# Mutants of a nanobody against CspA7

The target is the cold shock protein CspA7.

Target sequence: MPKGTVKFFNDDKGFGFITPEDGGTDVFVHVSALQHGGSLKEGDKVSYDVGQDRKTGKSKAENVSVL

Starting nanobody, numbered sequentially along the chain: EVQLVESGGGLVQPGGSLTLSCAASGSYSFILIEAWYRQAPGKKRELVAEIYLDGIKNYMDSVKGRFTISRDNAKNSVYLQMNSLRAEDTAVYYCAADVVRDRYEQPKHWGQGTLVTVSS

Co-folded model of the target and the binder:
Amino acid sequence: MPKGTVKFFNDDKGFGFITPEDGGTDVFVHVSALQHGGSLKEGDKVSYDVGQDRKTGKSKAENVSVL
Amino acid sequence: EVQLVESGGGLVQPGGSLTLSCAASGSYSFILIEAWYRQAPGKKRELVAEIYLDGIKNYMDSVKGRFTISRDNAKNSVYLQMNSLRAEDTAVYYCAADVVRDRYEQPKHWGQGTLVTVSS
């Protein structure tokens, strides 16, 4: 299961990016992808799945959990 | 590189209705917020309504219960249904979007505006 660190998170707009543990490309995350609600902050350690945005085909984080 | 095109403005009597449309095109990764702003002569541009990526909506107080923002993702369009229009709703209405492109948040994008006039 992919793991990473939140690179930044904008509370007002509800989005941020995750830096993958394995060094891959940063992954977009929206607050709605959090499994248990709440928010994220810079430095949070997370596990997530990689999904695709149906509108644009771009990769995004899904089923995100703070570790 | 995102383009926003508004339509649906016009002259309407007090108590009437209009639907504004905003079509988005161009290159982007995600649209975070889509919004309608308005600017009346001699006034500052003000937020009227917005819809977030997760579907949460916010409205300015004076339009609550009269205006509805909605989104059609298949058409890349956002709408503002304006009911019970009043003279003070007269303004140029602008579509705006906050977007992410190539993992970077972009400056807010604006349409050219569409005029709504509420007059007898």

All structures and binding outcomes here are computed, not measured.

## 1. Histidine in place of Tyr28

Tyr28 lies in the binder's first binding loop, CDR1. Its contacts are unknown, because the starting design cannot be placed reliably on the target. Against this parent sequence, the histidine mutant is predicted to bind more weakly. Its placement is also uncertain, so no contact explains the result. Tyr28 stays.

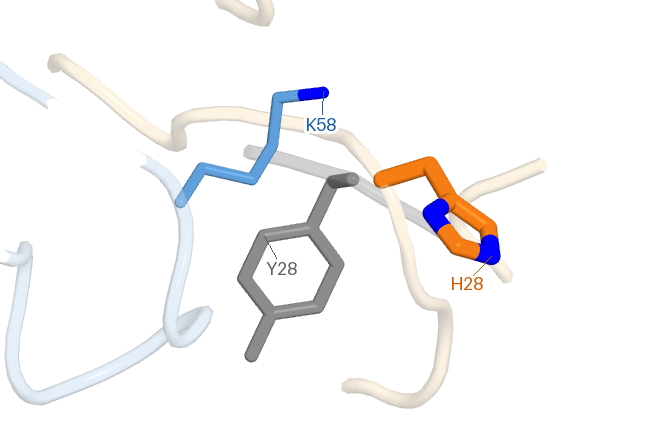
Histidine (orange) in place of Tyr28 (gray) is shown with target Lys58 (blue), the old binder overlaid on the new pose. Each close-up shows one of several predicted models, with close polar atoms joined by dashes; a bond that most other predictions lack is treated as absent in the text.

## 2. Phenylalanine in place of Asp54

The binder's Asp54, in CDR2, likewise has no dependable contacts. With phenylalanine here, the binder is predicted to hold the target less firmly. The complex remains too poorly defined to suggest why, and Asp54 is kept.

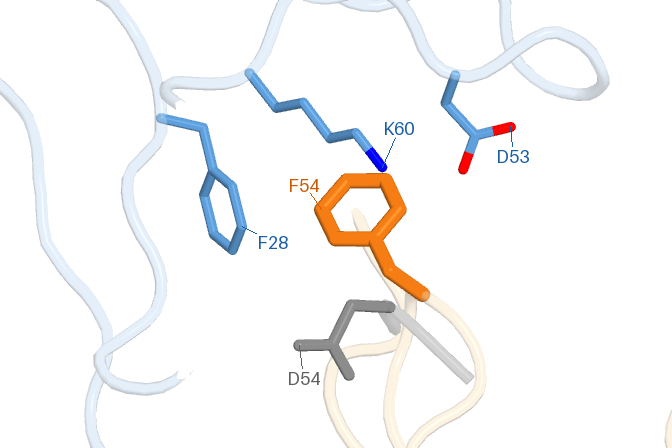
Phenylalanine in place of Asp54 is shown with target Phe28, Asp53 and Lys60, the old binder overlaid on the new pose.

## 3. Aspartate in place of Ser29

This mutation adds a negative charge to CDR1, where the serine's partners are unknown. The mutant is predicted to be tighter than the parent sequence.

A defined binding mode now appears: Asp29 makes a backbone hydrogen bond to target Thr56 and lies against target Lys58, forming a salt bridge. Serine cannot supply that charge pairing, which probably anchors the loop. Asp29 joins the parent sequence.

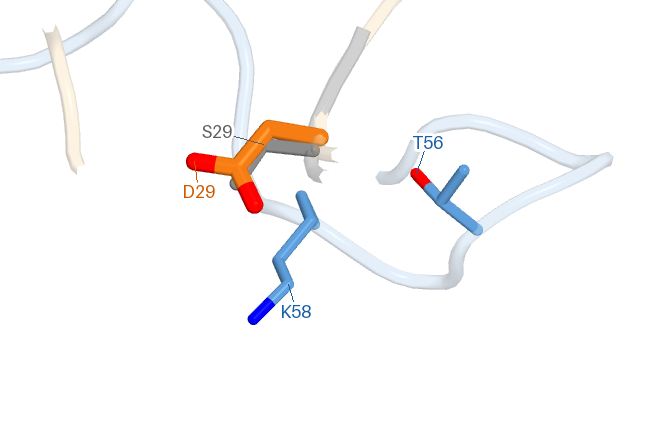
Aspartate in place of Ser29 is shown with target Thr56 and Lys58.

## 4. Tyrosine in place of Arg103

Arg103, in the binder's CDR3, rests against target Phe17 and Thr25. After the change to tyrosine, the modelled complex stays about as strong as before. Tyr103 touches target Phe17 and Asp26, suggesting that a ring can substitute for arginine's long side chain as a packing surface. The parent sequence keeps Arg103.

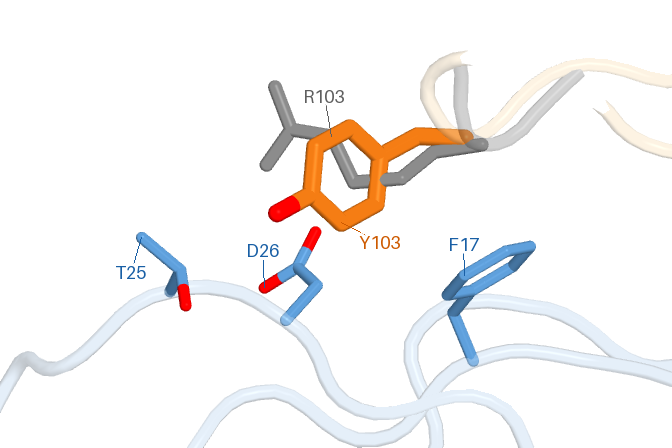
Tyrosine in place of Arg103 is shown with target Phe17, Thr25 and Asp26.

## 5. Tyrosine in place of Leu32, leucine in place of Asp54

Leu32 in CDR1 contacts target Lys13, Phe15 and Phe28, while Asp54 in CDR2 meets target His30. With both replaced, predicted binding suffers badly, and the binder no longer has a reliable position. Tyrosine may be too bulky or polar beside the two phenylalanines, but this mutant cannot separate the mutations' effects. Neither is kept.

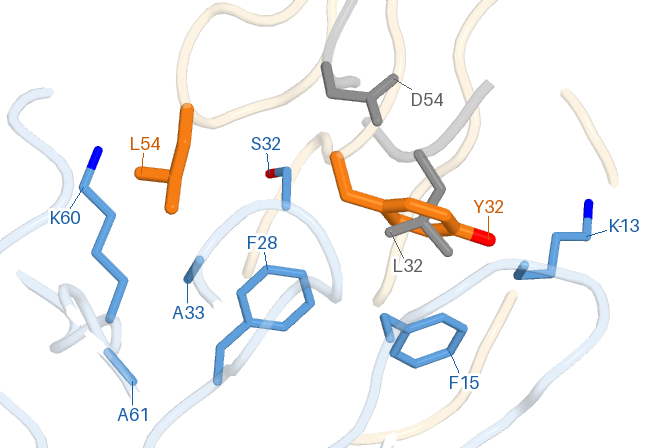
Tyrosine in place of Leu32 and leucine in place of Asp54 are shown with target Lys13, Phe15, Phe28, Ser32, Ala33, Lys60 and Ala61.

## 6. Leucine in place of Glu105

Glu105 in CDR3 lies against target Lys13 and Phe15 and forms a salt bridge with the lysine. The leucine mutant gives a predicted affinity gain.

Leu105 touches both residues without the salt bridge. A hydrophobic side chain probably better suits the phenylalanine ring and the lysine's hydrocarbon stem, and it costs less to remove from water. Elsewhere, binder Ile31 now meets target Lys55, and binder Lys108 approaches the like-charged target Lys13. Leu105 is carried forward.

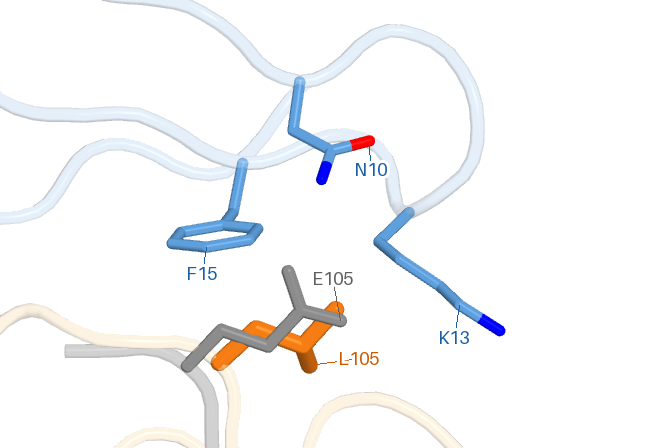
Leucine in place of Glu105 is shown with target Asn10, Lys13 and Phe15.

## 7. Leucine in place of Ile31, methionine in place of Leu53

Ile31 in CDR1 touches target Lys55, and Leu53 in CDR2 sits against target Phe28 and His30. Compared with the parent sequence, the double mutant is predicted to bind more strongly.

Both positions keep their partners, so the contacts alone do not explain the gain. Flexible methionine may fit the two rings more closely, but either mutation could be responsible. Both enter the parent sequence.

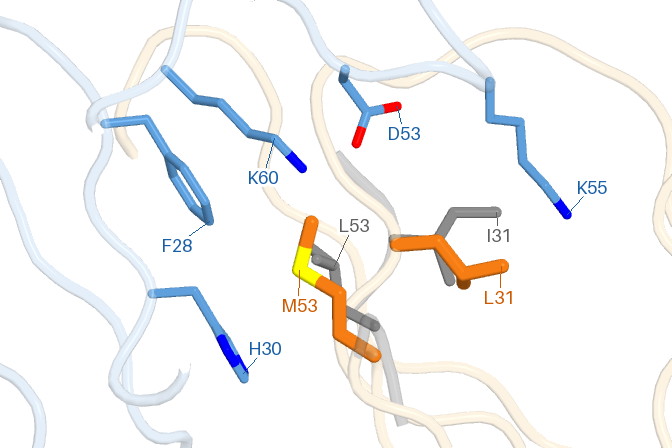
Leucine in place of Ile31 and methionine in place of Leu53 are shown with target Phe28, His30, Asp53, Lys55 and Lys60.

## 8. Alanine in place of Tyr28, threonine in place of Leu105

In the parent sequence, Tyr28 of CDR1 covers target Lys55 and Thr56, and Leu105 of CDR3 meets target Lys13 and Phe15. With these two mutations, the binder is expected to hold the target far less firmly.

Ala28 only grazes target Thr56, while Thr105 keeps leucine's partners. Binder Val100 loses target Phe17, although binder Leu32 gains target Lys13 and binder Glu34 forms a salt bridge with target Lys55. Reduced nonpolar surface at either mutated site could explain the loss. Both mutations are dropped.

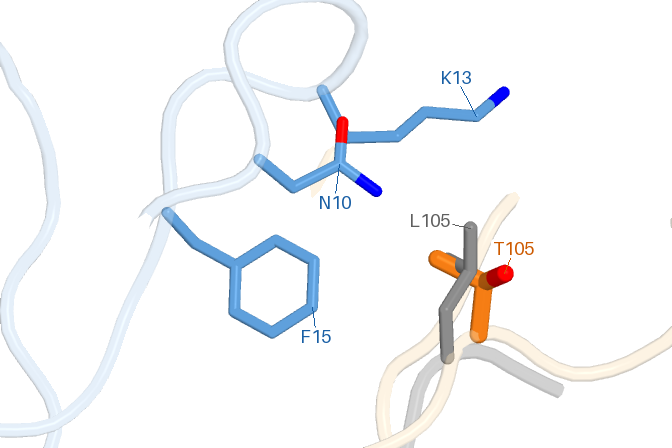
Threonine in place of Leu105 is shown with target Asn10, Lys13 and Phe15.

## 9. Leucine in place of Asp54

Asp54 in CDR2 now touches target His30 and Ser32. When leucine replaces it as a single mutation, the predicted complex is much looser than that of the parent sequence.

Leu54 retains target Ser32 but loses His30. Since phenylalanine also ranks below aspartate, this polar patch seems ill suited to large hydrophobic groups. The same mutation may account for mutant 5, leaving the effect of Tyr32 unresolved. Asp54 stays.

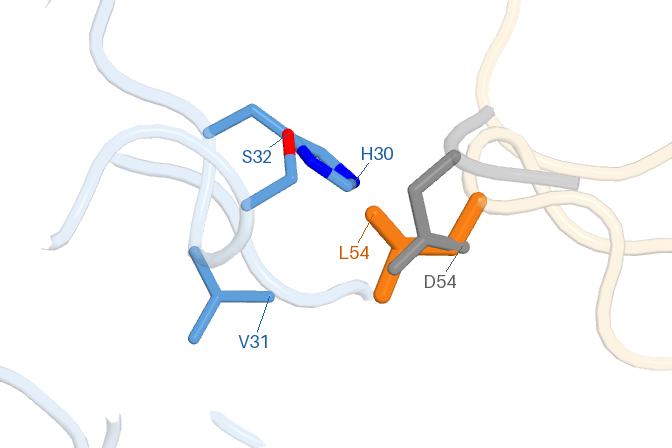
Leucine in place of Asp54 is shown with target His30, Val31 and Ser32.

## 10. Leucine in place of Phe30

Phe30 in CDR1 nestles among target Phe28, Asp53, Lys58 and Lys60. Owing to the change to leucine, the modelled complex weakens sharply and loses its defined arrangement. Hydrophobicity alone seems insufficient: a broad, flat ring probably spans the target's phenylalanine and lysine stems in a way leucine cannot. Phe30 is retained.

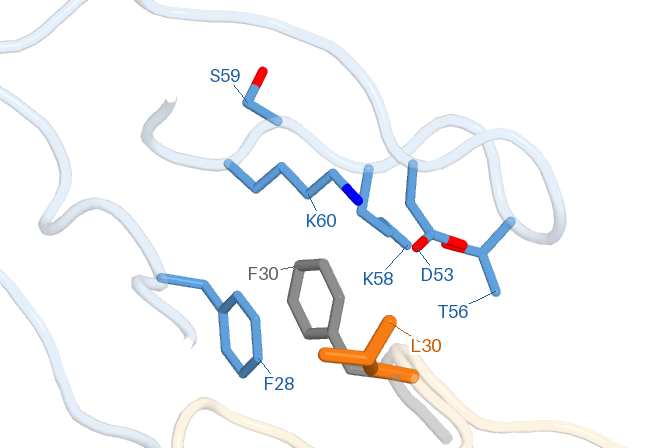
Leucine in place of Phe30 is overlaid on the earlier design's pose, with target Phe28, Asp53, Thr56, Lys58, Ser59 and Lys60.

## 11. Valine in place of Leu31

Leu31 in CDR1 leans on target Lys55. With the shorter valine, predicted binding is essentially unaffected. Val31 still reaches that lysine, which also gains a salt bridge from binder Glu34. The position appears to accept different aliphatic shapes, hinting that Met53 may matter more in mutant 7. Leu31 remains.

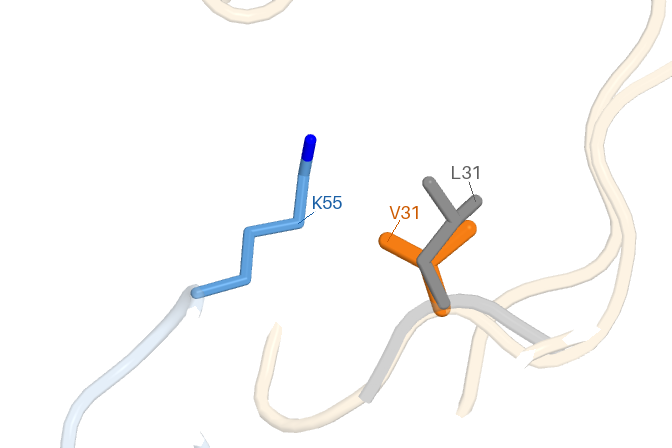
Valine in place of Leu31 is shown with target Lys55.

## 12. Lysine in place of Tyr28

This mutation replaces the CDR1 ring that lies across target Lys55 and Thr56. The mutant shows a large loss of predicted affinity.

Lys28 merely brushes target Thr56 and Lys58, and a new salt bridge from binder Glu34 to target Lys55 does not compensate. Charge repulsion may contribute, but the histidine and alanine-containing mutants also rank lower, so losing tyrosine's broad ring is the likelier common cause. Tyr28 stays.

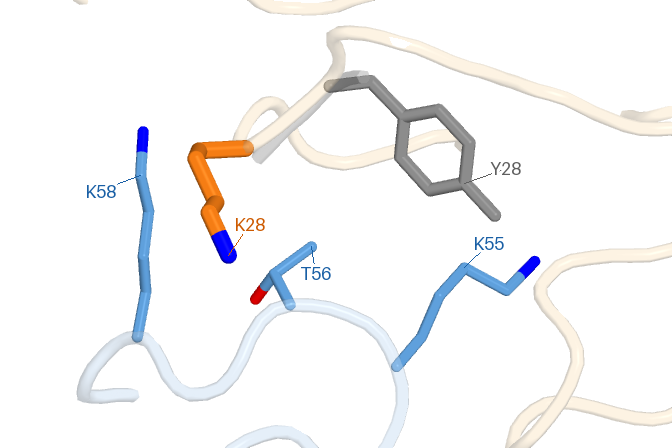
Lysine in place of Tyr28 is shown with target Lys55, Thr56 and Lys58.

## 13. Tyrosine in place of Lys108

Lys108 in CDR3 sits near another positive charge, target Lys13. Relative to the parent sequence, the tyrosine mutant is predicted to be far weaker.

Tyr108 makes no consistent target contact, while binder Glu34 gains a salt bridge to target Lys55 and binder Arg103 settles against target Asp26. These changes do not explain the loss, since removing a repulsion would ordinarily help. Lys108 may support the loop's shape, and it is kept.

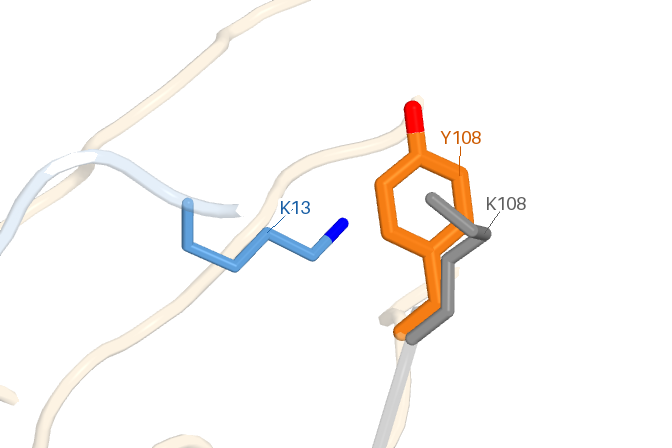
Tyrosine in place of Lys108 is shown with target Lys13.

## 14. Threonine in place of Phe30, glutamate in place of Asp54

Phe30 in CDR1 contacts target Phe28, Asp53, Lys58 and Lys60, and Asp54 in CDR2 contacts target His30 and Ser32. With both mutations, the binder is predicted to grip much less firmly, and its position becomes uncertain. Losing the ring could be enough, as mutant 10 suggests, so glutamate cannot be judged separately. Neither mutation is adopted.

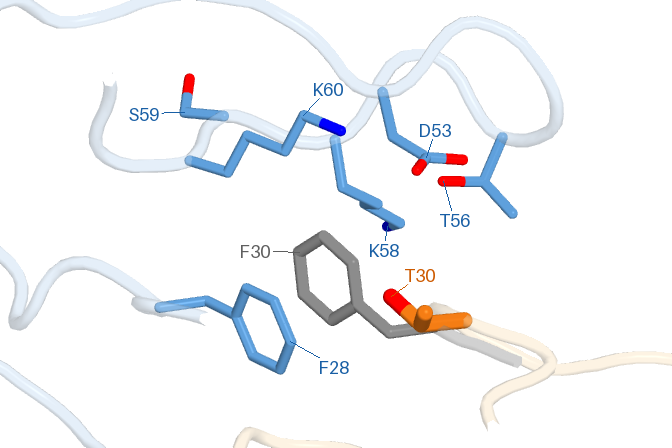
Threonine in place of Phe30 is overlaid on the earlier design's pose, with target Phe28, Asp53, Thr56, Lys58, Ser59 and Lys60.

## 15. Histidine in place of Met53

Met53 in CDR2 presses against target Phe28 and His30. The histidine mutant is expected to bind far more loosely than the parent sequence. His53 loses target His30 and makes only glancing contact with target Phe28 and Asp53, although binder Arg103 gains packing against target Asp26. A rigid, polar ring probably fits this surface less well than methionine or leucine. Met53 stays.

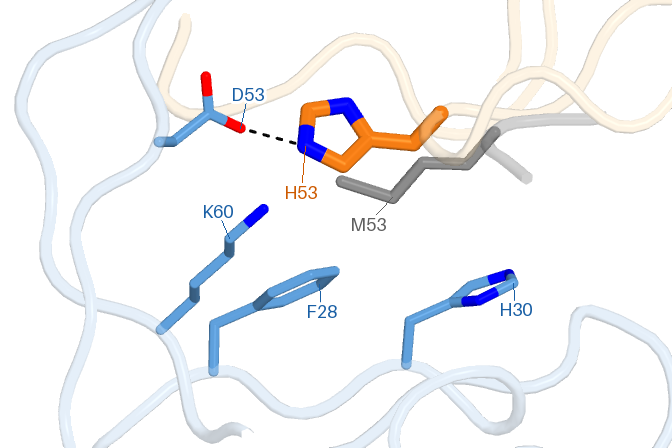
Histidine in place of Met53 is shown with target Phe28, His30, Asp53 and Lys60.

## 16. Proline in place of Arg103

Arg103 in CDR3 now rests on target Phe17 and forms a salt bridge with target Asp26, near the like-charged target Lys7. Owing to proline, the modelled complex weakens greatly.

Pro103 still touches target Phe17, joined by binder Asp102, but no longer reaches target Asp26. Uncharged tyrosine is tolerated in mutant 4, so proline's short reach or constrained backbone may matter more than the lost charge. Arg103 is retained.

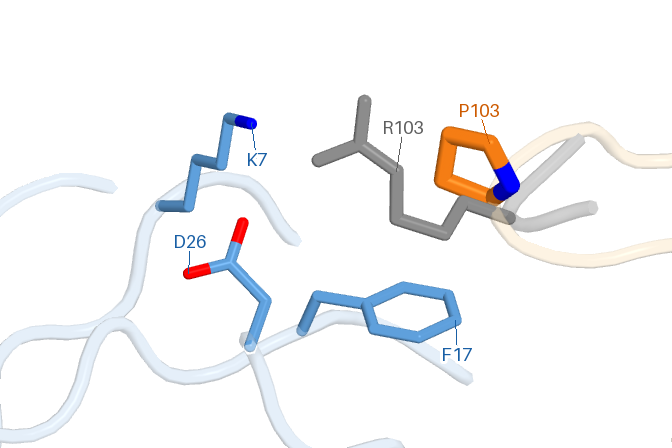
Proline in place of Arg103 is shown with target Lys7, Phe17 and Asp26.

## The highest-ranked design

The best design comes from mutant 7: EVQLVESGGGLVQPGGSLTLSCAASGSYDFLLIEAWYRQAPGKKRELVAEIYMDGIKNYMDSVKGRFTISRDNAKNSVYLQMNSLRAEDTAVYYCAADVVRDRYLQPKHWGQGTLVTVSS

It carries aspartate in place of Ser29, leucine in place of Ile31, methionine in place of Leu53 and leucine in place of Glu105. Its predicted binding is far better than that of the start, with moderate confidence in the modelled interface.

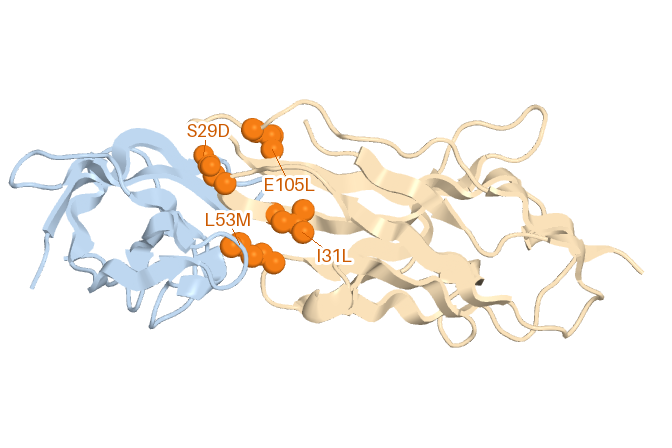
The final complex shows the target in pale blue and the binder in pale orange, with side chains that differ from the start as orange spheres.

## What CspA7 wants from a binder

The predictions favor a CDR1 fitted to the target's lysine-rich stretch from Lys55 to Lys60. That means aromatic rings at binder positions 28 and 30, aspartate at 29 to pair with target Lys58, and an aliphatic side chain at 31. Binder framework residues Asn73 and Asn76 add modelled hydrogen bonds to target Lys55, though no mutant tests them.

Over the target's exposed phenylalanines, the predictions favor nonpolar side chains: the binder's Met53 and Leu105, accompanied in the model by Leu32 and Val100. They also favor keeping aspartate at binder position 54 and a large residue, arginine or tyrosine, at 103. Binder Asp98, also untested, provides a salt bridge to target Lys13.

The predictions argue against smaller or non-aromatic residues at binder positions 28 and 30, histidine at 53, large hydrophobic groups at 54, proline at 103 and tyrosine in place of Lys108. Charge pairing alone is a poor guide here: a new salt bridge accompanies better predicted binding at position 29, but at 105 the predictions favor giving one up for nonpolar packing.